Side chains at the interface of a minibinder and a PrcB family protein

The target is a protease complex subunit PrcB family protein from Flavobacterium: MKQIILFLSLALTFASCSNDNDDGSNIAFTTIYQRDNYGASPGTIPKSNLVITNQTDWNTLLEKLNIITQALYTTPDTNVDFSKYQVIAVFDEVRNSGGYSIDITKITQSNNEITVKVEQLKKGNLTSVITQPFHIVKIAKSNKTVVFK

The starting minibinder has 87 residues: SPLTPEEVREKVDAILNSPDFPEDVIQFLAFQAYQGDVEGFKATLELLPELEEFVENSDFSEKFKKALKKNYEEYRKWFEKKIKEAQ

The predicted pose of the binder on its target:
């Protein structure tokens, strides 16, 4: 008998999301920036999953991102109080067309981990442009290990 | 397929004569870096000073000019590296 049976009897009123789910509880997240990193030089930002917990690392990422994206697009509010928040960023590979995305769709926590679910909801189109999708969010600061799935 | 050196020159000439879209410079350099070959890299390196001068003399925003200046160093290093690796 799994621990789930015991918690189902206790938390049935909230069990709408408990289908044998080991993800833990949902964490609210706020999107800071999500789009294509348009025309970035090669090797500037590789395909990656990042956890940013301080201003120095945040400024470094923004500087790499800002070179091209700021020149072409409206920059969002990038102020983050790292005494209260941490940043999660996911970068896709460089694509030869537009219409791709990389998406943080769910963030959950358990006793030991924060789990970030990463999906690619948009599958590309027929344009001929060099793009690199990314999604950057903030969450409440935590000492838990962050894993990506 | 990669642009030949002649096609690289033609593309740069088009950009220099029709600067209506700031994106054209950015996408040209990106296409050369991601889709080009060694002969295209050499041709692009030879033409970078013309692109730099064009951008400096343009009506592009100062924000765009600053972004391109930072990127020219990275593109130059990338093309030089790829040419060296092909030798």
């Amino acid at each position: 008998m799994k621990q789930i049976i015991l918690f189902l009897s206790l938390a049935l009123t909230f069990a709408s999301c408990s289908n044998d789910n080991d993800d833990g509880s949902n964490i609210a997240f706020t999107t800071i920036y999500q789009r294509d990193n348009y025309g970035a030089s090669p090797g500037t930002i590789p395909k990656s999953n990042l956890v940013i917990t301080n201003q120095t690392d945040w400024n470094t990422l923004l500087e790499k991102l800002n070179i091209i994206t700021q020149a072409l697009y409206t920059t969002p509010d990038t102020n983050v109080d790292f005494s209260k928040y941490q940043v999660i960023a996911v970068f896709d590979e460089v694509r030869n067309s537009g219409g791709y995305s990389i998406d943080i769709t769910k963030i959950t926590q358990s006793n030991n981990e924060i789990t970030v679910k990463v999906e690619q909801l948009k599958k590309g189109n027929l344009t001929s442009v060099i793009t690199q999708p990314f999604h950057i969010v903030k969450i409440a600061k935590s000492n838990k290990t962050v894993v990506f799935k | 397929s990669p642009l030949t050196p002649e096609e690289v020159r033609e593309k740069v000439d088009a950009i220099l004569n029709s600067p209506d879209f700031p994106e054209d410079v950015i996408q040209f350099l990106a296409f050369q870096a991601y889709q080009g070959d060694v002969e295209g890299f050499k041709a692009t390196l030879e033409l970078l000073p013309e692109l730099e001068e064009f951008v400096e003399n343009s009506d592009f925003s100062e924000k765009f000019k600053k972004a391109l200046k930072k990127n020219y160093e990275e593109y130059r290093k990338w093309f030089e590296k790829k040419i060296k690796e092909a030798q």

The site lies mostly on target loops. From binder helix 2, Q27 reaches target Y38, V129 and I130, Y34 rests against target P42, V94 and I130, and Q35 meets target N96. From binder helix 4, Y75 and W78 both touch target P42. Every structure and binding outcome here comes from computation, not experiment. Each design is made from the running best and compared with it, and its swaps carry forward only if predicted binding improves.

Q27→F/K63→L is expected to be a much weaker binder than the start. Binder Q27 hydrogen-bonds to the backbone of target I130, which a phenylalanine side chain cannot do, while K63 on helix 4 only grazes target T75. Losing that bond is a plausible cause, but the new complex cannot be modelled reliably and the swaps are not separated.

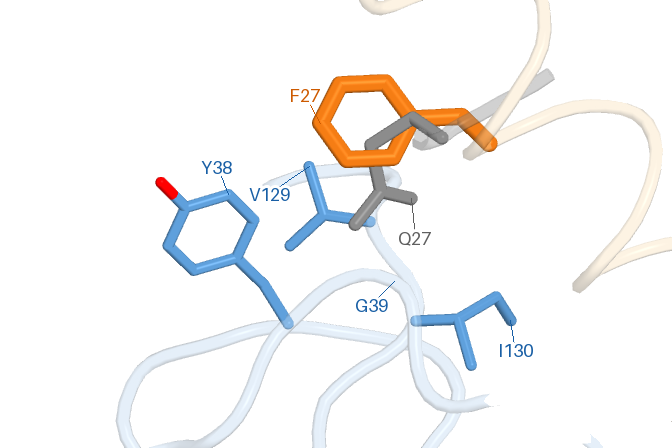
Q27→F beside target Y38, V129 and I130, with the old side chain gray, the new one orange and target residues blue. Throughout, dashed lines are the polar contacts of just the one model drawn; the text counts only contacts that most of the models share.

With Y34→A/Y75→F, predicted binding is much weaker. Both tyrosines lie against target P42 in the starting design. Alanine removes one ring and phenylalanine strips the hydroxyl from the other. No dependable placement of the binder emerges, and either loss could contribute.

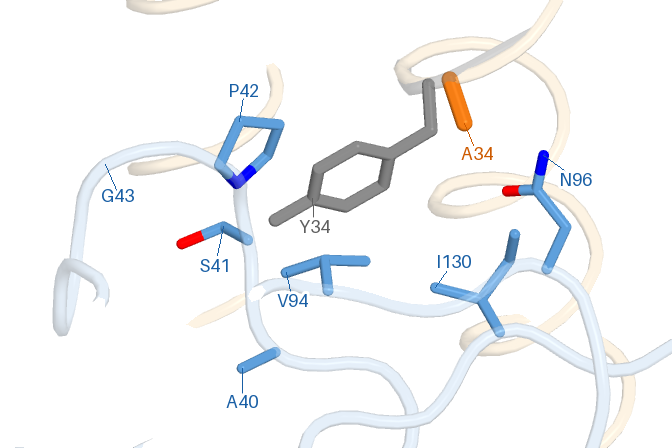
Y34→A, laid onto the earlier pose, near target P42, V94 and I130.

Y34→L/Q35→H is predicted to bind more weakly. These helix 2 neighbours ordinarily supply a ring against the target's nonpolar side chains and a hydrogen bond to target N96. Leucine remains hydrophobic and histidine polar, but their shapes differ from the originals, and their contacts are uncertain.

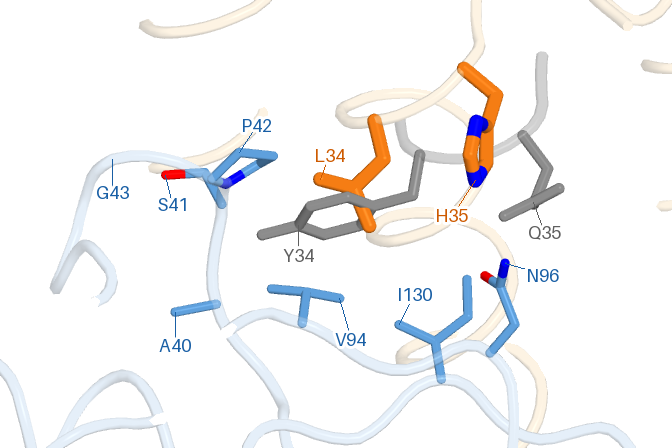
Y34→L/Q35→H with target P42, V94, N96 and I130.

Y34→V alone gives weaker predicted binding. Short, branched valine probably cannot span target P42, V94 and I130 as tyrosine does, although the model is too uncertain to show where it sits.

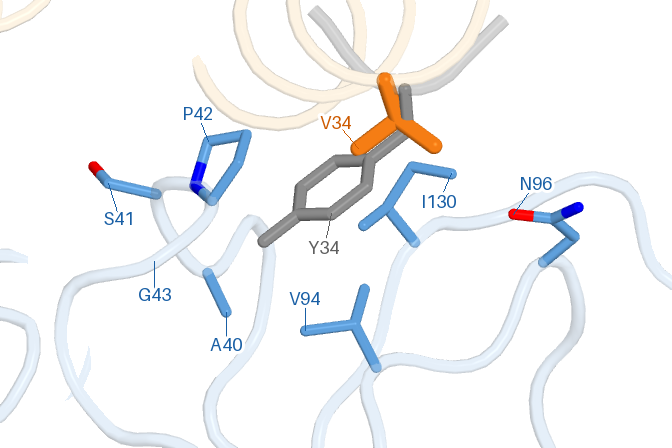
Y34→V among target P42, V94 and I130.

The Y75→G design is expected to be a much weaker binder. Glycine removes the side chain that covers target S41 and P42, and its flexibility may also loosen helix 4. The binder has no reliable position on the target.

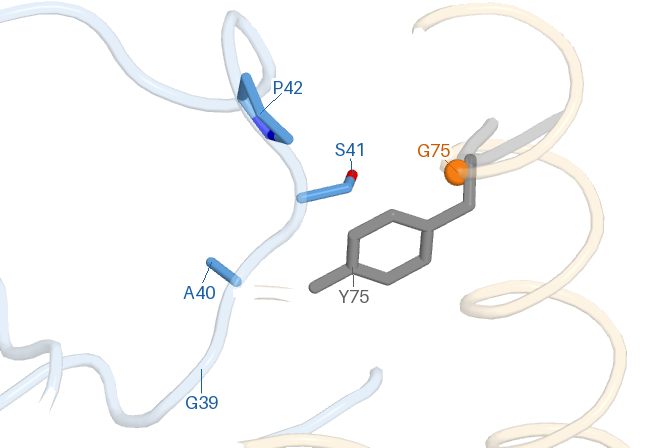
Y75→G, laid onto the earlier pose, beside target S41 and P42.

For Y34→P, predicted binding is far weaker, and the bound arrangement is unresolved. Besides giving up the ring against target P42, V94 and I130, proline lacks a backbone amide hydrogen and may distort helix 2.

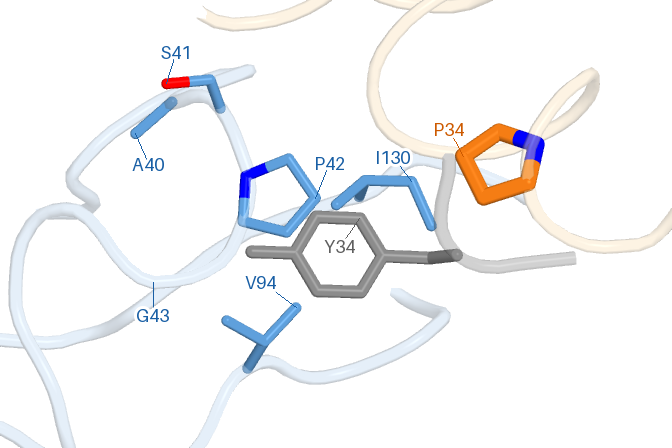
Y34→P, superimposed on the earlier pose, with target P42, V94 and I130.

F64→Q/E74→I is predicted to bind more tightly and becomes the running best. Both swaps lie on helix 4. Glutamine keeps the contact that phenylalanine makes with target A71, while isoleucine settles against target S41, which glutamate only brushes. Binder N71 also gains a hydrogen bond to that serine. A closer fit there may explain the gain, though neither swap is tested alone.

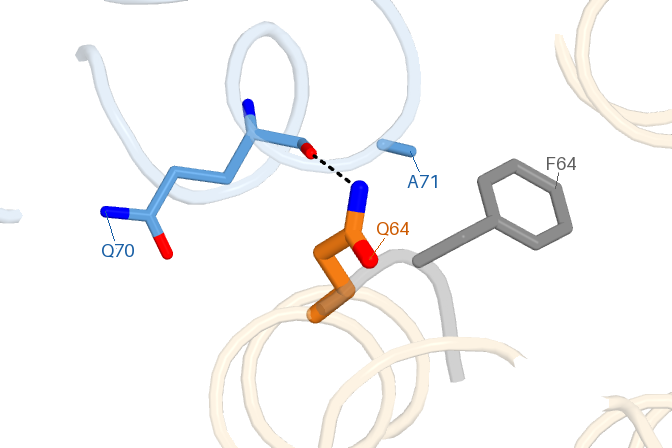
F64→Q next to target Q70 and A71.

On this new background, W78→I is expected to be a weaker binder. Tryptophan reaches from helix 4 to target P42, whereas isoleucine only skims target S41. The binder shifts, and despite some new contacts, its N71 loses the bond to target S41. The large ring seems to help hold the helix in position.

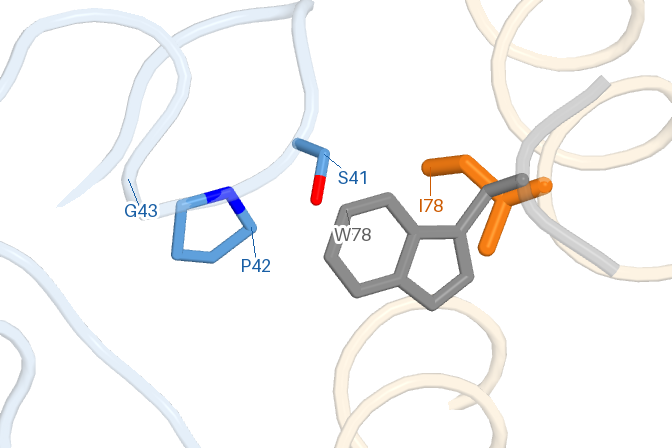
W78→I near target S41, P42 and G43.

A30→L/Q35→H makes predicted binding much weaker. On helix 2, alanine fits against target G39 and I130, and leucine keeps only the latter. Histidine preserves the hydrogen bond to target N96, but binder Y34 loses touch with target I130. Crowding by leucine is one possibility, with histidine's share unknown.

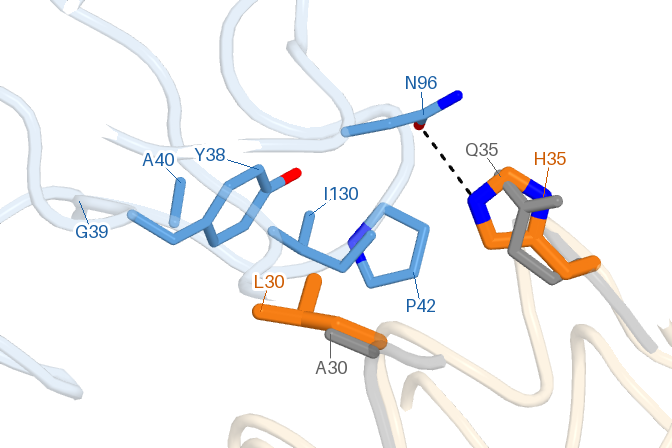
A30→L/Q35→H with target G39, N96 and I130.

The single swap N71→L is predicted to bind far more weakly. This helix 4 asparagine hydrogen-bonds to target S41 and leans on target I67. Leucine is of similar length but has no polar group, and it makes only glancing contact with target G39 and I67. The amide appears to matter.

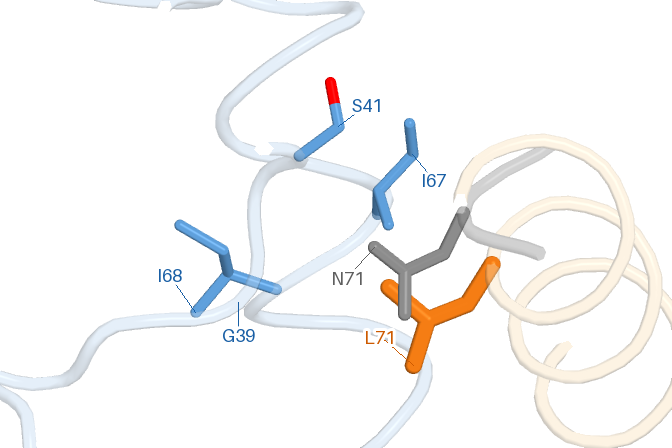
N71→L beside target G39, S41 and I67.

With Q27→Y/N71→Q, the design is expected to be a much weaker binder. Tyrosine lies against target N37, abandoning glutamine's contacts with target Y38, V129 and I130. The longer amide at binder position 71 bonds to target N66 and the G39 backbone instead of S41, and the binder moves. New hydrogen bonds need not compensate for the arrangement they replace.

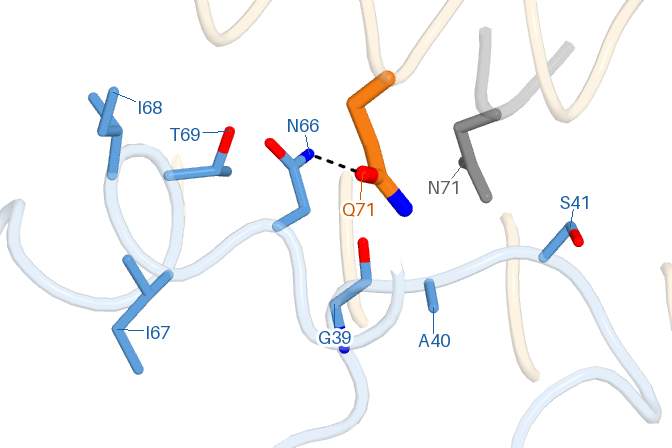
N71→Q among target G39, S41 and N66.

Y34→F has weaker predicted binding. The ring still meets target P42, V94 and I130, but the hydrogen bond that tyrosine makes to the target A40 backbone in the running best is gone. Binder Q27 and Y75 also lose some packing. Since only the hydroxyl is removed, it probably helps seat the ring and its surroundings.

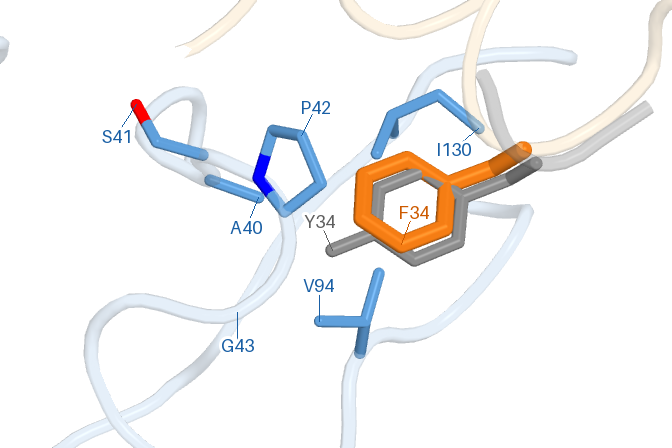
Y34→F with target A40, P42, V94 and I130.

L16→M/N71→L is predicted to bind more weakly. Binder L71 touches target I67 here but again cannot bond to target S41. Position 16, on helix 1, has no lasting target contact with either side chain. Binder A67 gains contact with target Q70, yet how methionine makes the loss milder than with N71→L alone is unclear.

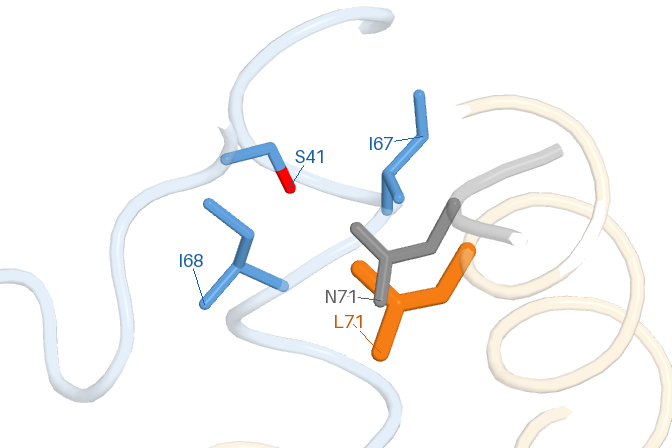
N71→L near target S41, I67 and I68.

For Q27→S/Y75→W, predicted binding is much weaker. In the running best, both original residues bond to the target backbone, Q27 at I130 and Y75 at G39. Serine may be too short and tryptophan too bulky to stand in, but there is no trustworthy model of the complex to check either idea.

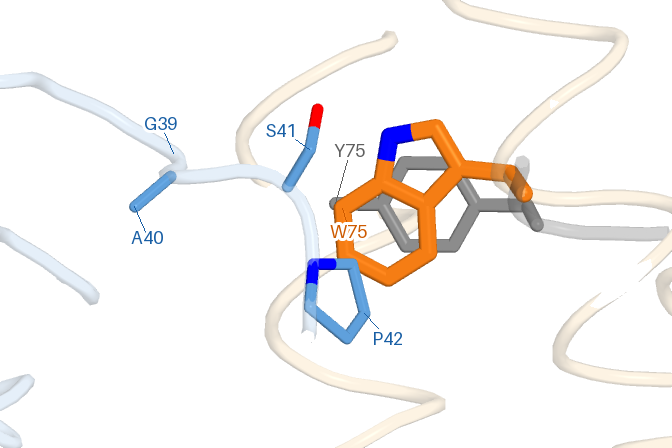
Y75→W beside target G39, S41 and P42.

Q35→F is expected to be a weaker binder. Phenylalanine trades the hydrogen bond to target N96 for packing against target N96 and I130, and binder I74 loses contact with target S41. A polar partner seems to suit the target asparagine better than added hydrophobic surface.

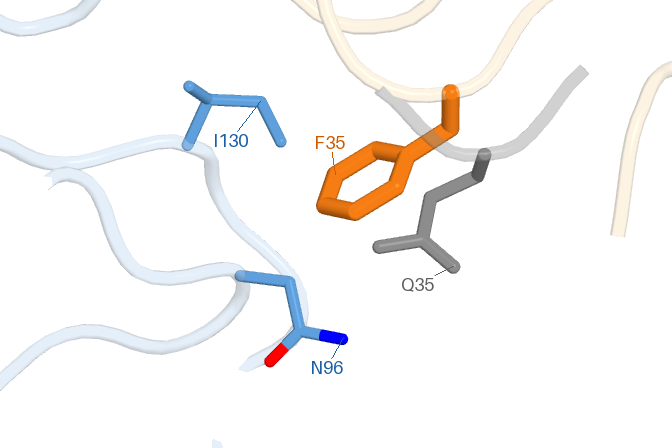
Q35→F next to target N96 and I130.

K63→S/A67→R weakens predicted binding. On helix 4, lysine lies along target Q70, while the shorter serine finds no consistent partner. Arginine reaches target N66, which alanine scarcely meets. The lost lysine contact or the added bulk could be responsible.

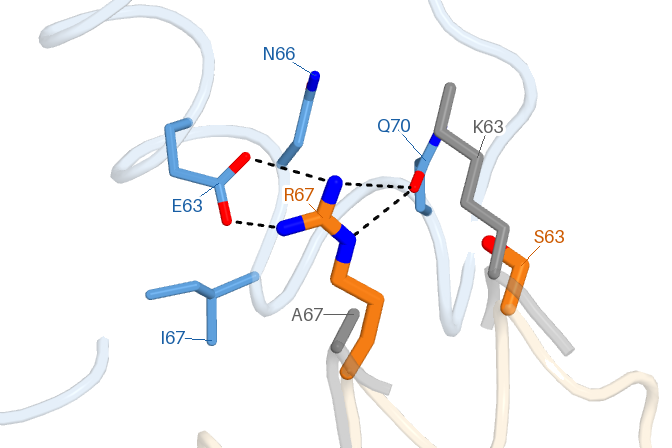
K63→S/A67→R with target N66, I67 and Q70.

N71→Q/W78→V is predicted to bind much more weakly. Glutamine bonds to the target G39 backbone in place of S41, and valine loses tryptophan's hold on target P42. The binder shifts, and its Q27 parts from target Y38 and I130. Swaps on helix 4 can thus disturb contacts on helix 2.

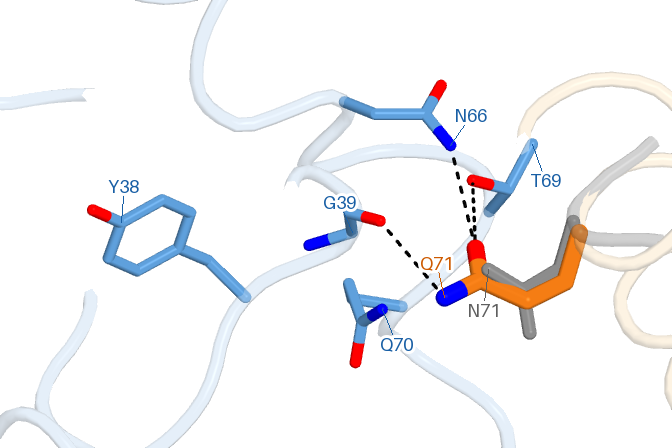
N71→Q, with the old binder laid onto the new pose, near target Y38, G39 and N66.

Y34→L/Q35→H, now on the background carrying Q64 and I74, gives much weaker predicted binding. Histidine maintains the bond to target N96, but leucine touches only target I130, losing target P42, V94 and the A40 backbone bond. This points toward the tyrosine, in keeping with the single swaps there, though histidine may contribute.

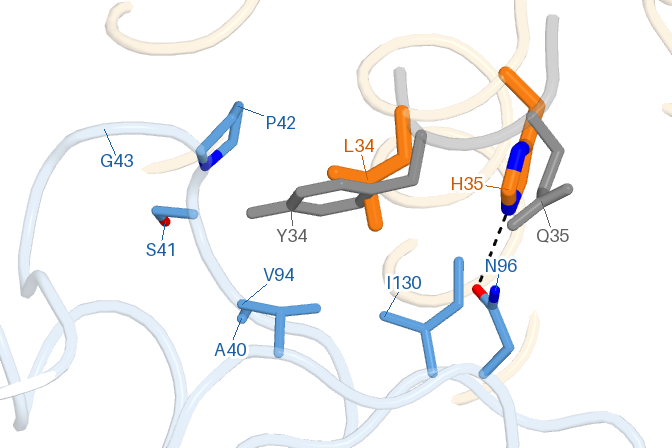
Y34→L/Q35→H among target A40, P42, V94, N96 and I130.

P22→Y is expected to be a stronger binder and becomes the running best. Proline, early in helix 2, hardly reaches target A71 and L72. Tyrosine rests on target L72 and hydrogen-bonds to the target Q70 backbone, a combination that likely explains the gain. Binder Y34, K63 and A67 gain packing with target A40, A71 and Q70 respectively, while binder N71 and Y75 lose some.

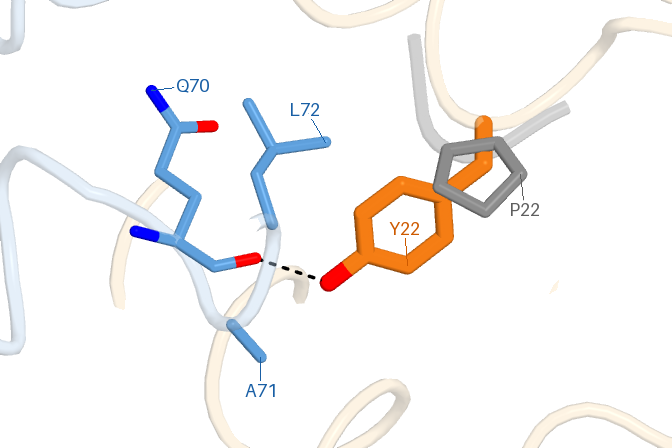
P22→Y beside target Q70, A71 and L72.

The overall best carries P22→Y/F64→Q/E74→I. Its interface is modelled with confidence, and it is predicted to bind much more tightly than the start: SPLTPEEVREKVDAILNSPDFYEDVIQFLAFQAYQGDVEGFKATLELLPELEEFVENSDFSEKQKKALKKNYEIYRKWFEKKIKEAQ

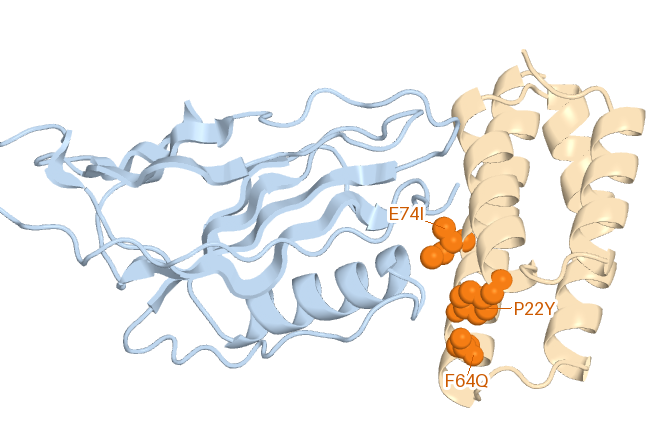
The whole final complex, with the target pale blue, the binder pale orange and side chains that differ from the start as orange spheres.

Against this target, the predictions favor aromatic side chains around target P42, supported by well-placed hydrogen bonds. Binder position 34 prefers tyrosine, with both ring and hydroxyl, and binder Y75 and W78 complete the cluster. Binder position 71 favors asparagine for its bond to target S41, and position 22 favors tyrosine over proline beside target Q70 and L72. Glutamine does better than phenylalanine at binder position 35, although its bond to target N96 is not among the final design's main contacts.

On the evidence of paired swaps only, the predictions also favor binder Q27 against the target I130 backbone, a small residue at binder position 30, and Q64 together with I74. They argue against shrinking the rings around target P42, putting proline or glycine in their place, lengthening binder N71, or exchanging a hydrogen-bonding amide for a hydrophobic side chain.